Side-chain changes in a minibinder against restriction endonuclease subunit R

The starting design is a 63-residue minibinder that lays its second helix and a short strand against restriction endonuclease subunit R from Bacteroidota. Nothing here was measured: the structures and all effects on binding are computed.

Target sequence, possibly one domain of the protein: MQLNFDNFNFQVKTENNRNIIFDIVRKKYVELTPEEWVRQHCLHQLIKNGFPPGRISVERNLPNSKKRYDVAYLNAEGKPSLLVECKAPKVVISQKTLNQVAGYISLWDVPNILLTNGLHHYFFSRINNKLEIVQEFPAISRISD

Starting binder: MTSEENIKFLERKVAEGLERARRAIREGSSEEKVAREAFNFEILVIGLTMKRLYPELEVIVDL

The binder's helix crosses a largely hydrophobic surface. At one end, its Phe39, Asn40 and Ile43 gather around target Tyr122; further along, its Ile46 meets target Leu98, and its Met50 meets target Ile105 and Leu131. The binder's strand, from Glu58 to Asp62, pairs backbone to backbone with target Asn129, Leu131 and Ile133. Each variant is made from, and compared with, the best design so far, which we call the baseline.

1. According to the prediction, E42N/L63E makes the binder no better or worse at holding the target. Binder Glu42 lies against target Ile93 and Leu98, whereas Asn42 only grazes Tyr122. At the binder's C-terminus, Glu63 gives up the leucine's contacts with target Tyr122 and Val134. The binder shifts, bringing its Ile43 against target Ile133, Val134 and Gln135, which may offset the losses. Neither change is kept.

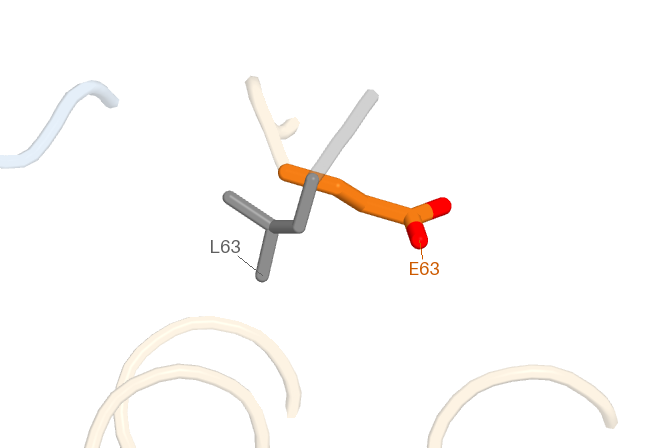
L63E, with the old binder overlaid on the new pose, the old side chain gray and the new one orange; target residues, blue in the close-ups, are too distant to appear here. Dashes in these pictures mark polar contacts in a single prediction; only those that persist from model to model count as bonds in the text.

2. Given I43Y/D62Q, the binder will likely hold the target about as well as before. Binder Tyr43 hydrogen-bonds to the backbone of target His121, and binder Gln62 to target Glu132. However, the pose moves and binder Asn40 loses its hydrogen bond to target Tyr122, so this looks like an even trade. The baseline stays.

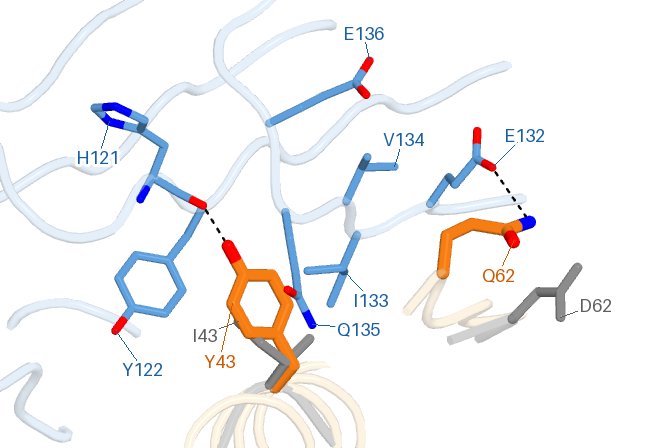
I43Y/D62Q near target His121, Tyr122 and Glu132 through Glu136, with the old binder overlaid on the new pose.

3. The binder with Y54L is predicted to outbind the baseline. This residue sits in the loop after the binder's second helix and touches target Ser106 as either tyrosine or leucine. A smaller aliphatic side chain may fit the edge of the hydrophobic surface more comfortably, but the contacts do not explain the gain. Y54L is carried forward.

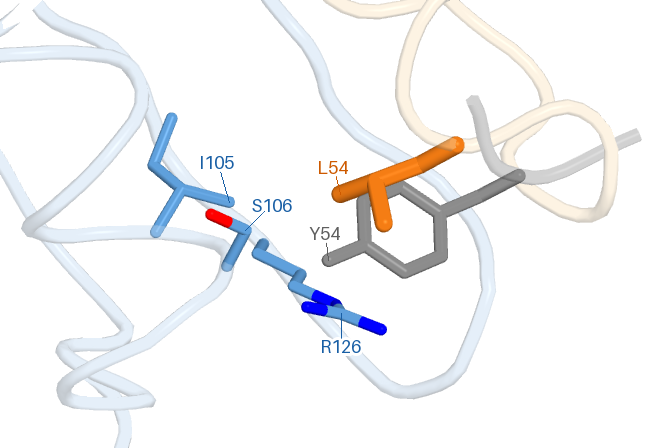
Y54L beside target Ile105, Ser106 and Arg126.

4. The modelled interaction benefits from F39Q/E42P/I43T. Binder Phe39 lies among target Ile93, Asn117, His120 and Tyr122, while Gln39 finds no lasting partner. Binder Pro42 just brushes target Tyr122, and Thr43 exchanges hydrophobic contacts for a hydrogen bond to target Gln135. The binder resettles, with its Ile46 reaching target Tyr122 and Ile133 and its Thr49 reaching Leu98. The new seating plausibly outweighs the loss of the aromatic ring, though no single change can take the credit. All three enter the baseline.

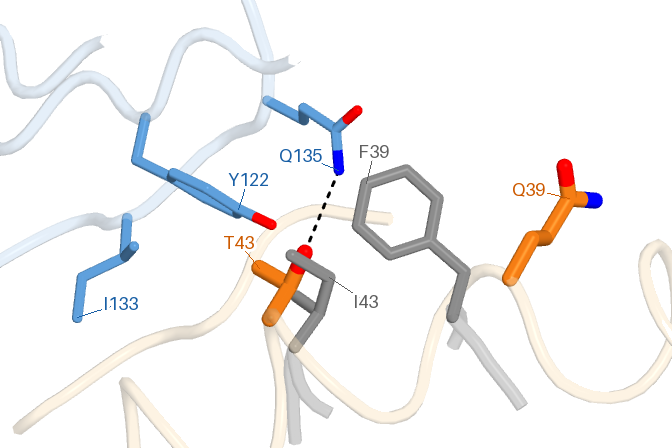
I43T and F39Q with target Tyr122, Ile133 and Gln135, the old binder overlaid on the new pose.

5. T49E/M50F/L53K is estimated to diminish binding sharply. Binder Glu49 and Lys53 both hydrogen-bond to target Gln95, and Lys53 also to Asn99. Phe50 occupies much of the methionine's site, gaining target Ile105 but losing Ile133. Meanwhile binder Ile46 parts from target Leu98 and Ile133, and binder Val59 from Leu131. The rigid ring or the new charges may disturb hydrophobic packing that is worth more than the added hydrogen bonds. The variant is dropped.

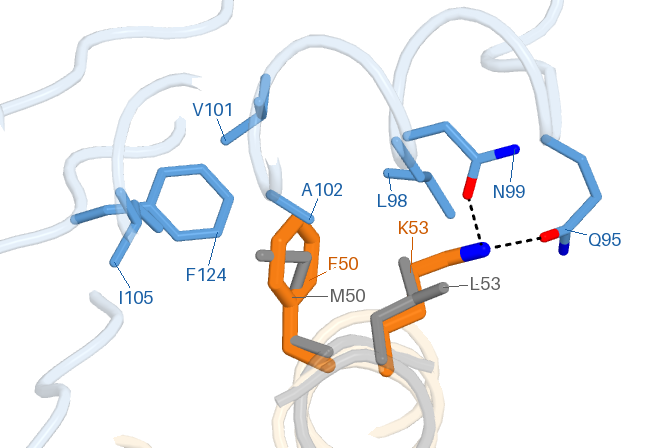
M50F and L53K among target Gln95, Leu98, Asn99, Val101, Ala102, Ile105 and Phe124.

6. When L53S/E58T/D62R is introduced, predicted binding is greatly weakened. The variant cannot be placed reliably, so we have only the old contacts to go on. Binder Leu53 covers target Leu98, Asn99 and Ala102, while Glu58 and Asp62 belong to the binder's paired strand. Serine is probably too small and polar to replace that leucine, but the three effects cannot be separated. The baseline stands.

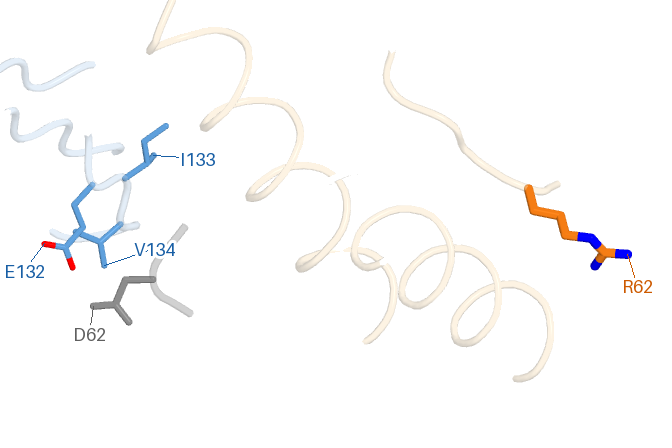
D62R near target Glu132, Ile133 and Val134, with the variant overlaid on the baseline pose.

7. By the prediction, L53M/L57F/E58N leaves the binder's hold about the same. Binder Met53 keeps the leucine's partners, and Phe57 in the loop adds target Ile105 to Arg126, Asn129 and Leu131. Binder Asn58 loses contact with target Lys130 but preserves the backbone hydrogen bonds. These positions appear tolerant when hydrophobic character and strand pairing survive. The changes are not kept.

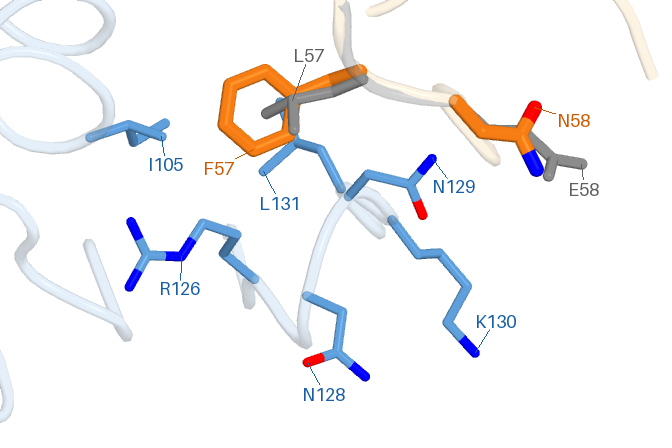
L57F and E58N with target Ile105, Arg126 and Asn128 through Leu131.

8. With I46W/T49V, the binder will likely bind far worse. In the baseline, binder Ile46 nestles among target Leu98, Tyr122, Phe124 and Ile133, and binder Thr49 rests on Leu98. No trustworthy arrangement emerges for the variant. Tryptophan may well be too large for so enclosed a site, although valine, which removes the threonine hydroxyl, could contribute. Both are discarded.

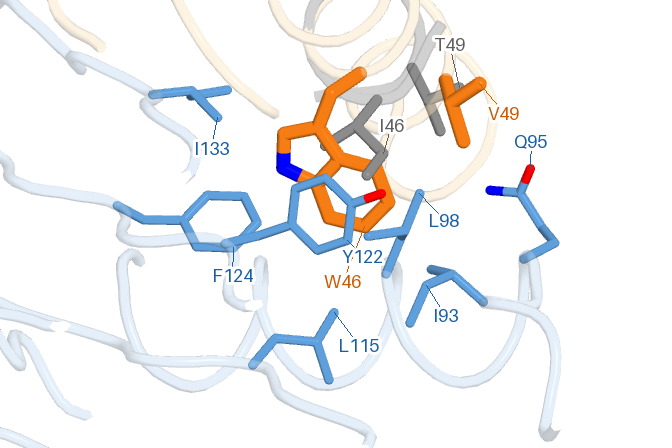
I46W/T49V overlaid on the baseline pose, near target Gln95, Leu98, Tyr122, Phe124 and Ile133.

9. The binder with L53R/V59M is expected to underperform the baseline by a wide margin. Its position on the target is uncertain. Arginine would bring a charge to where binder Leu53 covers target Leu98 and Ala102, and methionine would lengthen the compact side chain that meets target Leu131. Either could spoil the fit, and neither is retained.

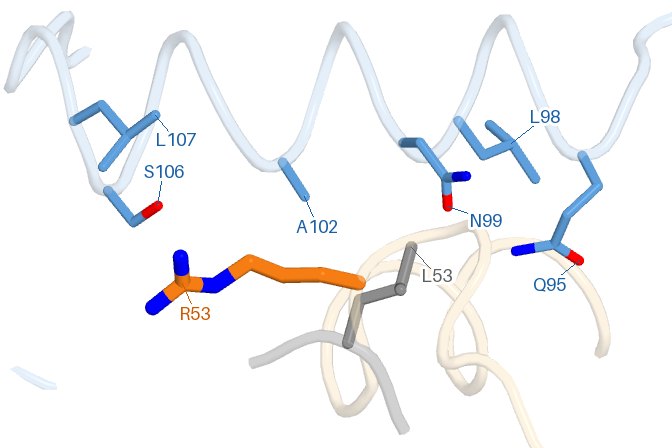
L53R overlaid on the baseline pose, near target Gln95, Leu98, Asn99 and Ala102.

10. The computed interaction benefits from I60T/D62R. Binder Asp62 sits near a like charge, target Glu132, and arginine turns that encounter into a salt bridge, albeit close to target Arg142. Binder Thr60 releases target Lys130 while keeping its backbone bonds. On the binder's helix, Asn40 gains a hydrogen bond to target Gln135, and Thr43 settles against Tyr122 and Gln135. The charge reversal is an attractive explanation, but Thr60 may matter too, and D62R does not rescue variant 6. The pair joins the baseline.

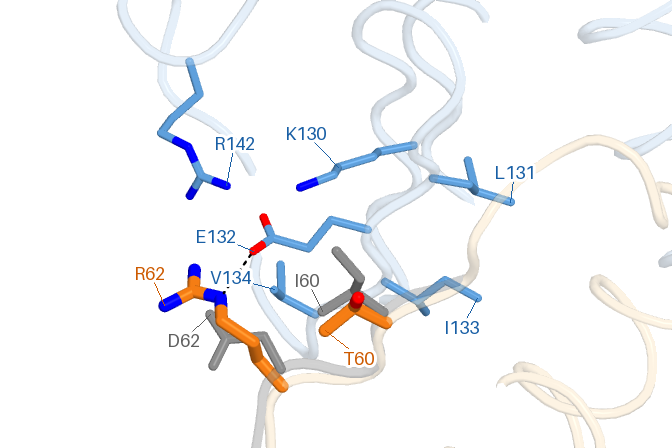
I60T/D62R along target Lys130 through Val134, with Arg142.

11. E58D/V59E is estimated to diminish binding severely, and the model gives no dependable placement. Baseline Glu58 pairs with the target backbone, and its neighbour Val59 rests against target Leu131. Since position 58 accepts the similarly short asparagine in variant 7, suspicion falls more on Glu59, which would press a carboxylate against a leucine. The baseline is unchanged.

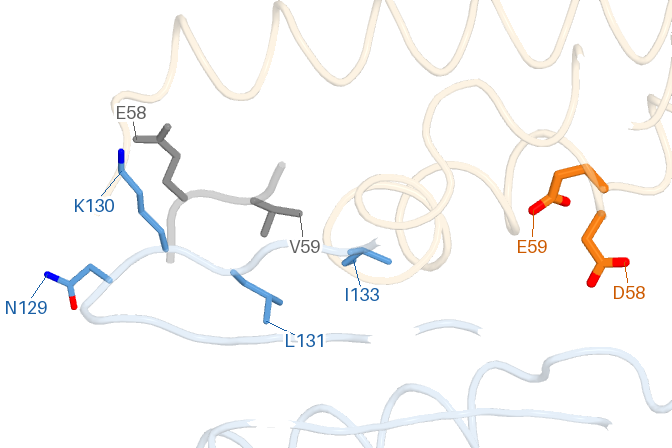
E58D/V59E overlaid on the baseline pose, beside target Asn129, Lys130, Leu131 and Ile133.

12. When L63N is introduced, modelled binding is much weakened. The binder's terminal leucine only skims target Gln135, and asparagine is just as marginal against Val134. The losses appear on the binder's helix: Gln39 leaves target His120, Asn40 loses its bond to Gln135, and Thr43 leaves Tyr122. The local contacts do not explain so large an effect. Leu63 stays.

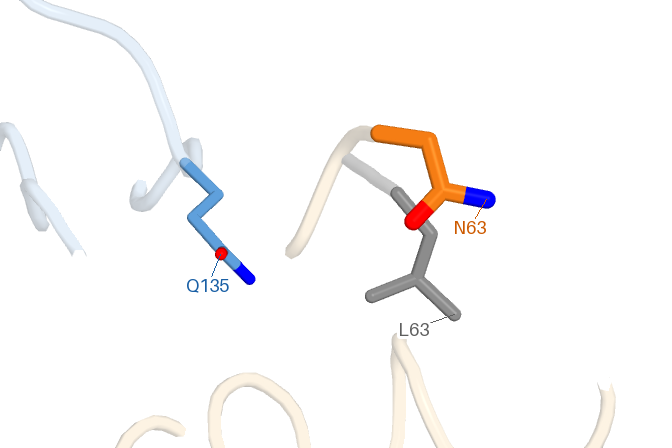
L63N beside target Gln135.

13. According to the prediction, L63Q makes the binder far worse at holding the target. Gln63 has no stable partner, and the binder's helix again loses contacts with target His120 and Gln135. Leucine may support this pose indirectly. Any such preference seems to depend on context, since glutamate is tolerated here in the differently seated variant 1. The change is rejected.

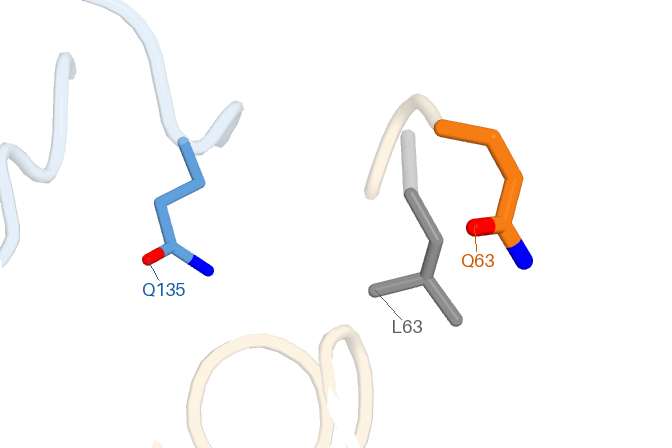
L63Q beside target Gln135.

14. Given T49K, the binder will likely bind much as before. Like threonine, lysine rests on target Leu98, presumably through its aliphatic stem with the charge left in solvent. Binder Leu53 picks up target Asn99 to no evident advantage, and the baseline keeps Thr49.

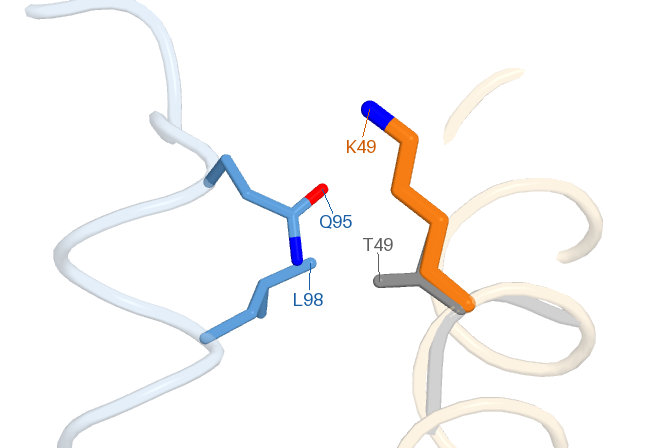
T49K next to target Gln95 and Leu98.

15. The binder with G47R/R62K is predicted to fall far short of the baseline. Binder Lys62 preserves both the salt bridge to target Glu132 and the backbone pairing. Binder Gly47 lies just within reach of target Ile133, whereas Arg47 makes no consistent contact, and the helix loses interactions with target His120, Tyr122 and Gln135. Bulk in place of glycine is the likelier cause, though it is not tested alone. Neither change is kept.

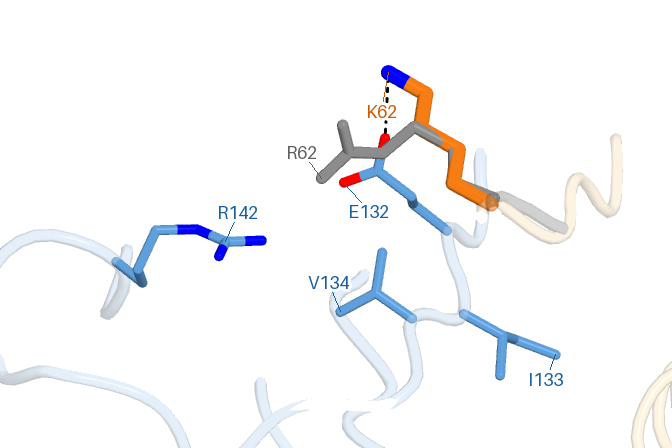
R62K with target Glu132, Ile133, Val134 and Arg142.

16. The computed interaction suffers badly with T49V/T60I. Binder Val49 still meets target Leu98, and Ile60 keeps the strand paired while adding contacts with target Lys130 and Glu132. Yet binder Gln39, Asn40 and Thr43 lose interactions with target His120, Gln135 and Tyr122, respectively. Both changes replace threonine with a nonpolar residue, but the contacts do not show which is responsible, or why. The baseline stands.

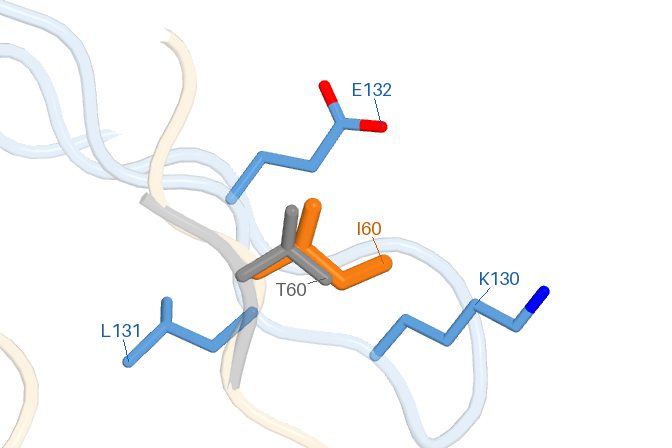
T60I beside target Lys130, Leu131 and Glu132.

The best design overall is variant 10, which carries F39Q/E42P/I43T/Y54L/I60T/D62R. It is predicted to bind far better than the start, with a confidently modelled interface.

Final binder: MTSEENIKFLERKVAEGLERARRAIREGSSEEKVAREAQNFPTLVIGLTMKRLLPELEVTVRL

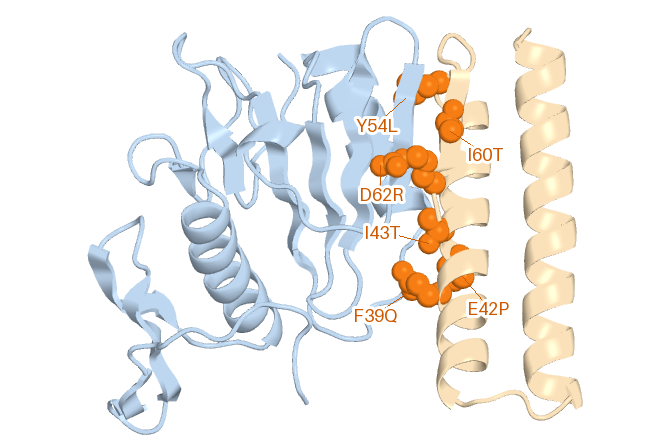
The final complex, with the target pale blue, the binder pale orange and the side chains that differ from the start as orange spheres.

The predictions favor a binder with a hydrophobic centre of medium-sized side chains. Binder Ile46 and Met50 cover the surface around target Leu98 and Phe124, while Leu53, Leu54 and Leu57 extend that cover over target Ala102, Ile105 and Leu131. Methionine at 53, phenylalanine at 57 and lysine at 49 are tolerated, and leucine is preferred to tyrosine at 54. Earlier in the helix the favored design is polar, with its Gln39 hydrogen-bonded to target His120 and Tyr122, and its Asn40 and Thr43 to target Gln135.

Along the binder's strand, the predictions favor intact backbone pairing at 58, 60 and 62, a compact hydrophobic residue at 59, and threonine at 60 together with a positive charge at 62 facing target Glu132. In this pose they disfavor replacing Leu63 with asparagine or glutamine. Less certainly, because these changes come in combinations, they argue against bulky residues at 46 and 47, an aromatic ring at 50, valine at 49, small polar or charged residues at 53, and long or acidic ones at 59. Added hydrogen bonds seem a poor exchange for disturbing the hydrophobic centre.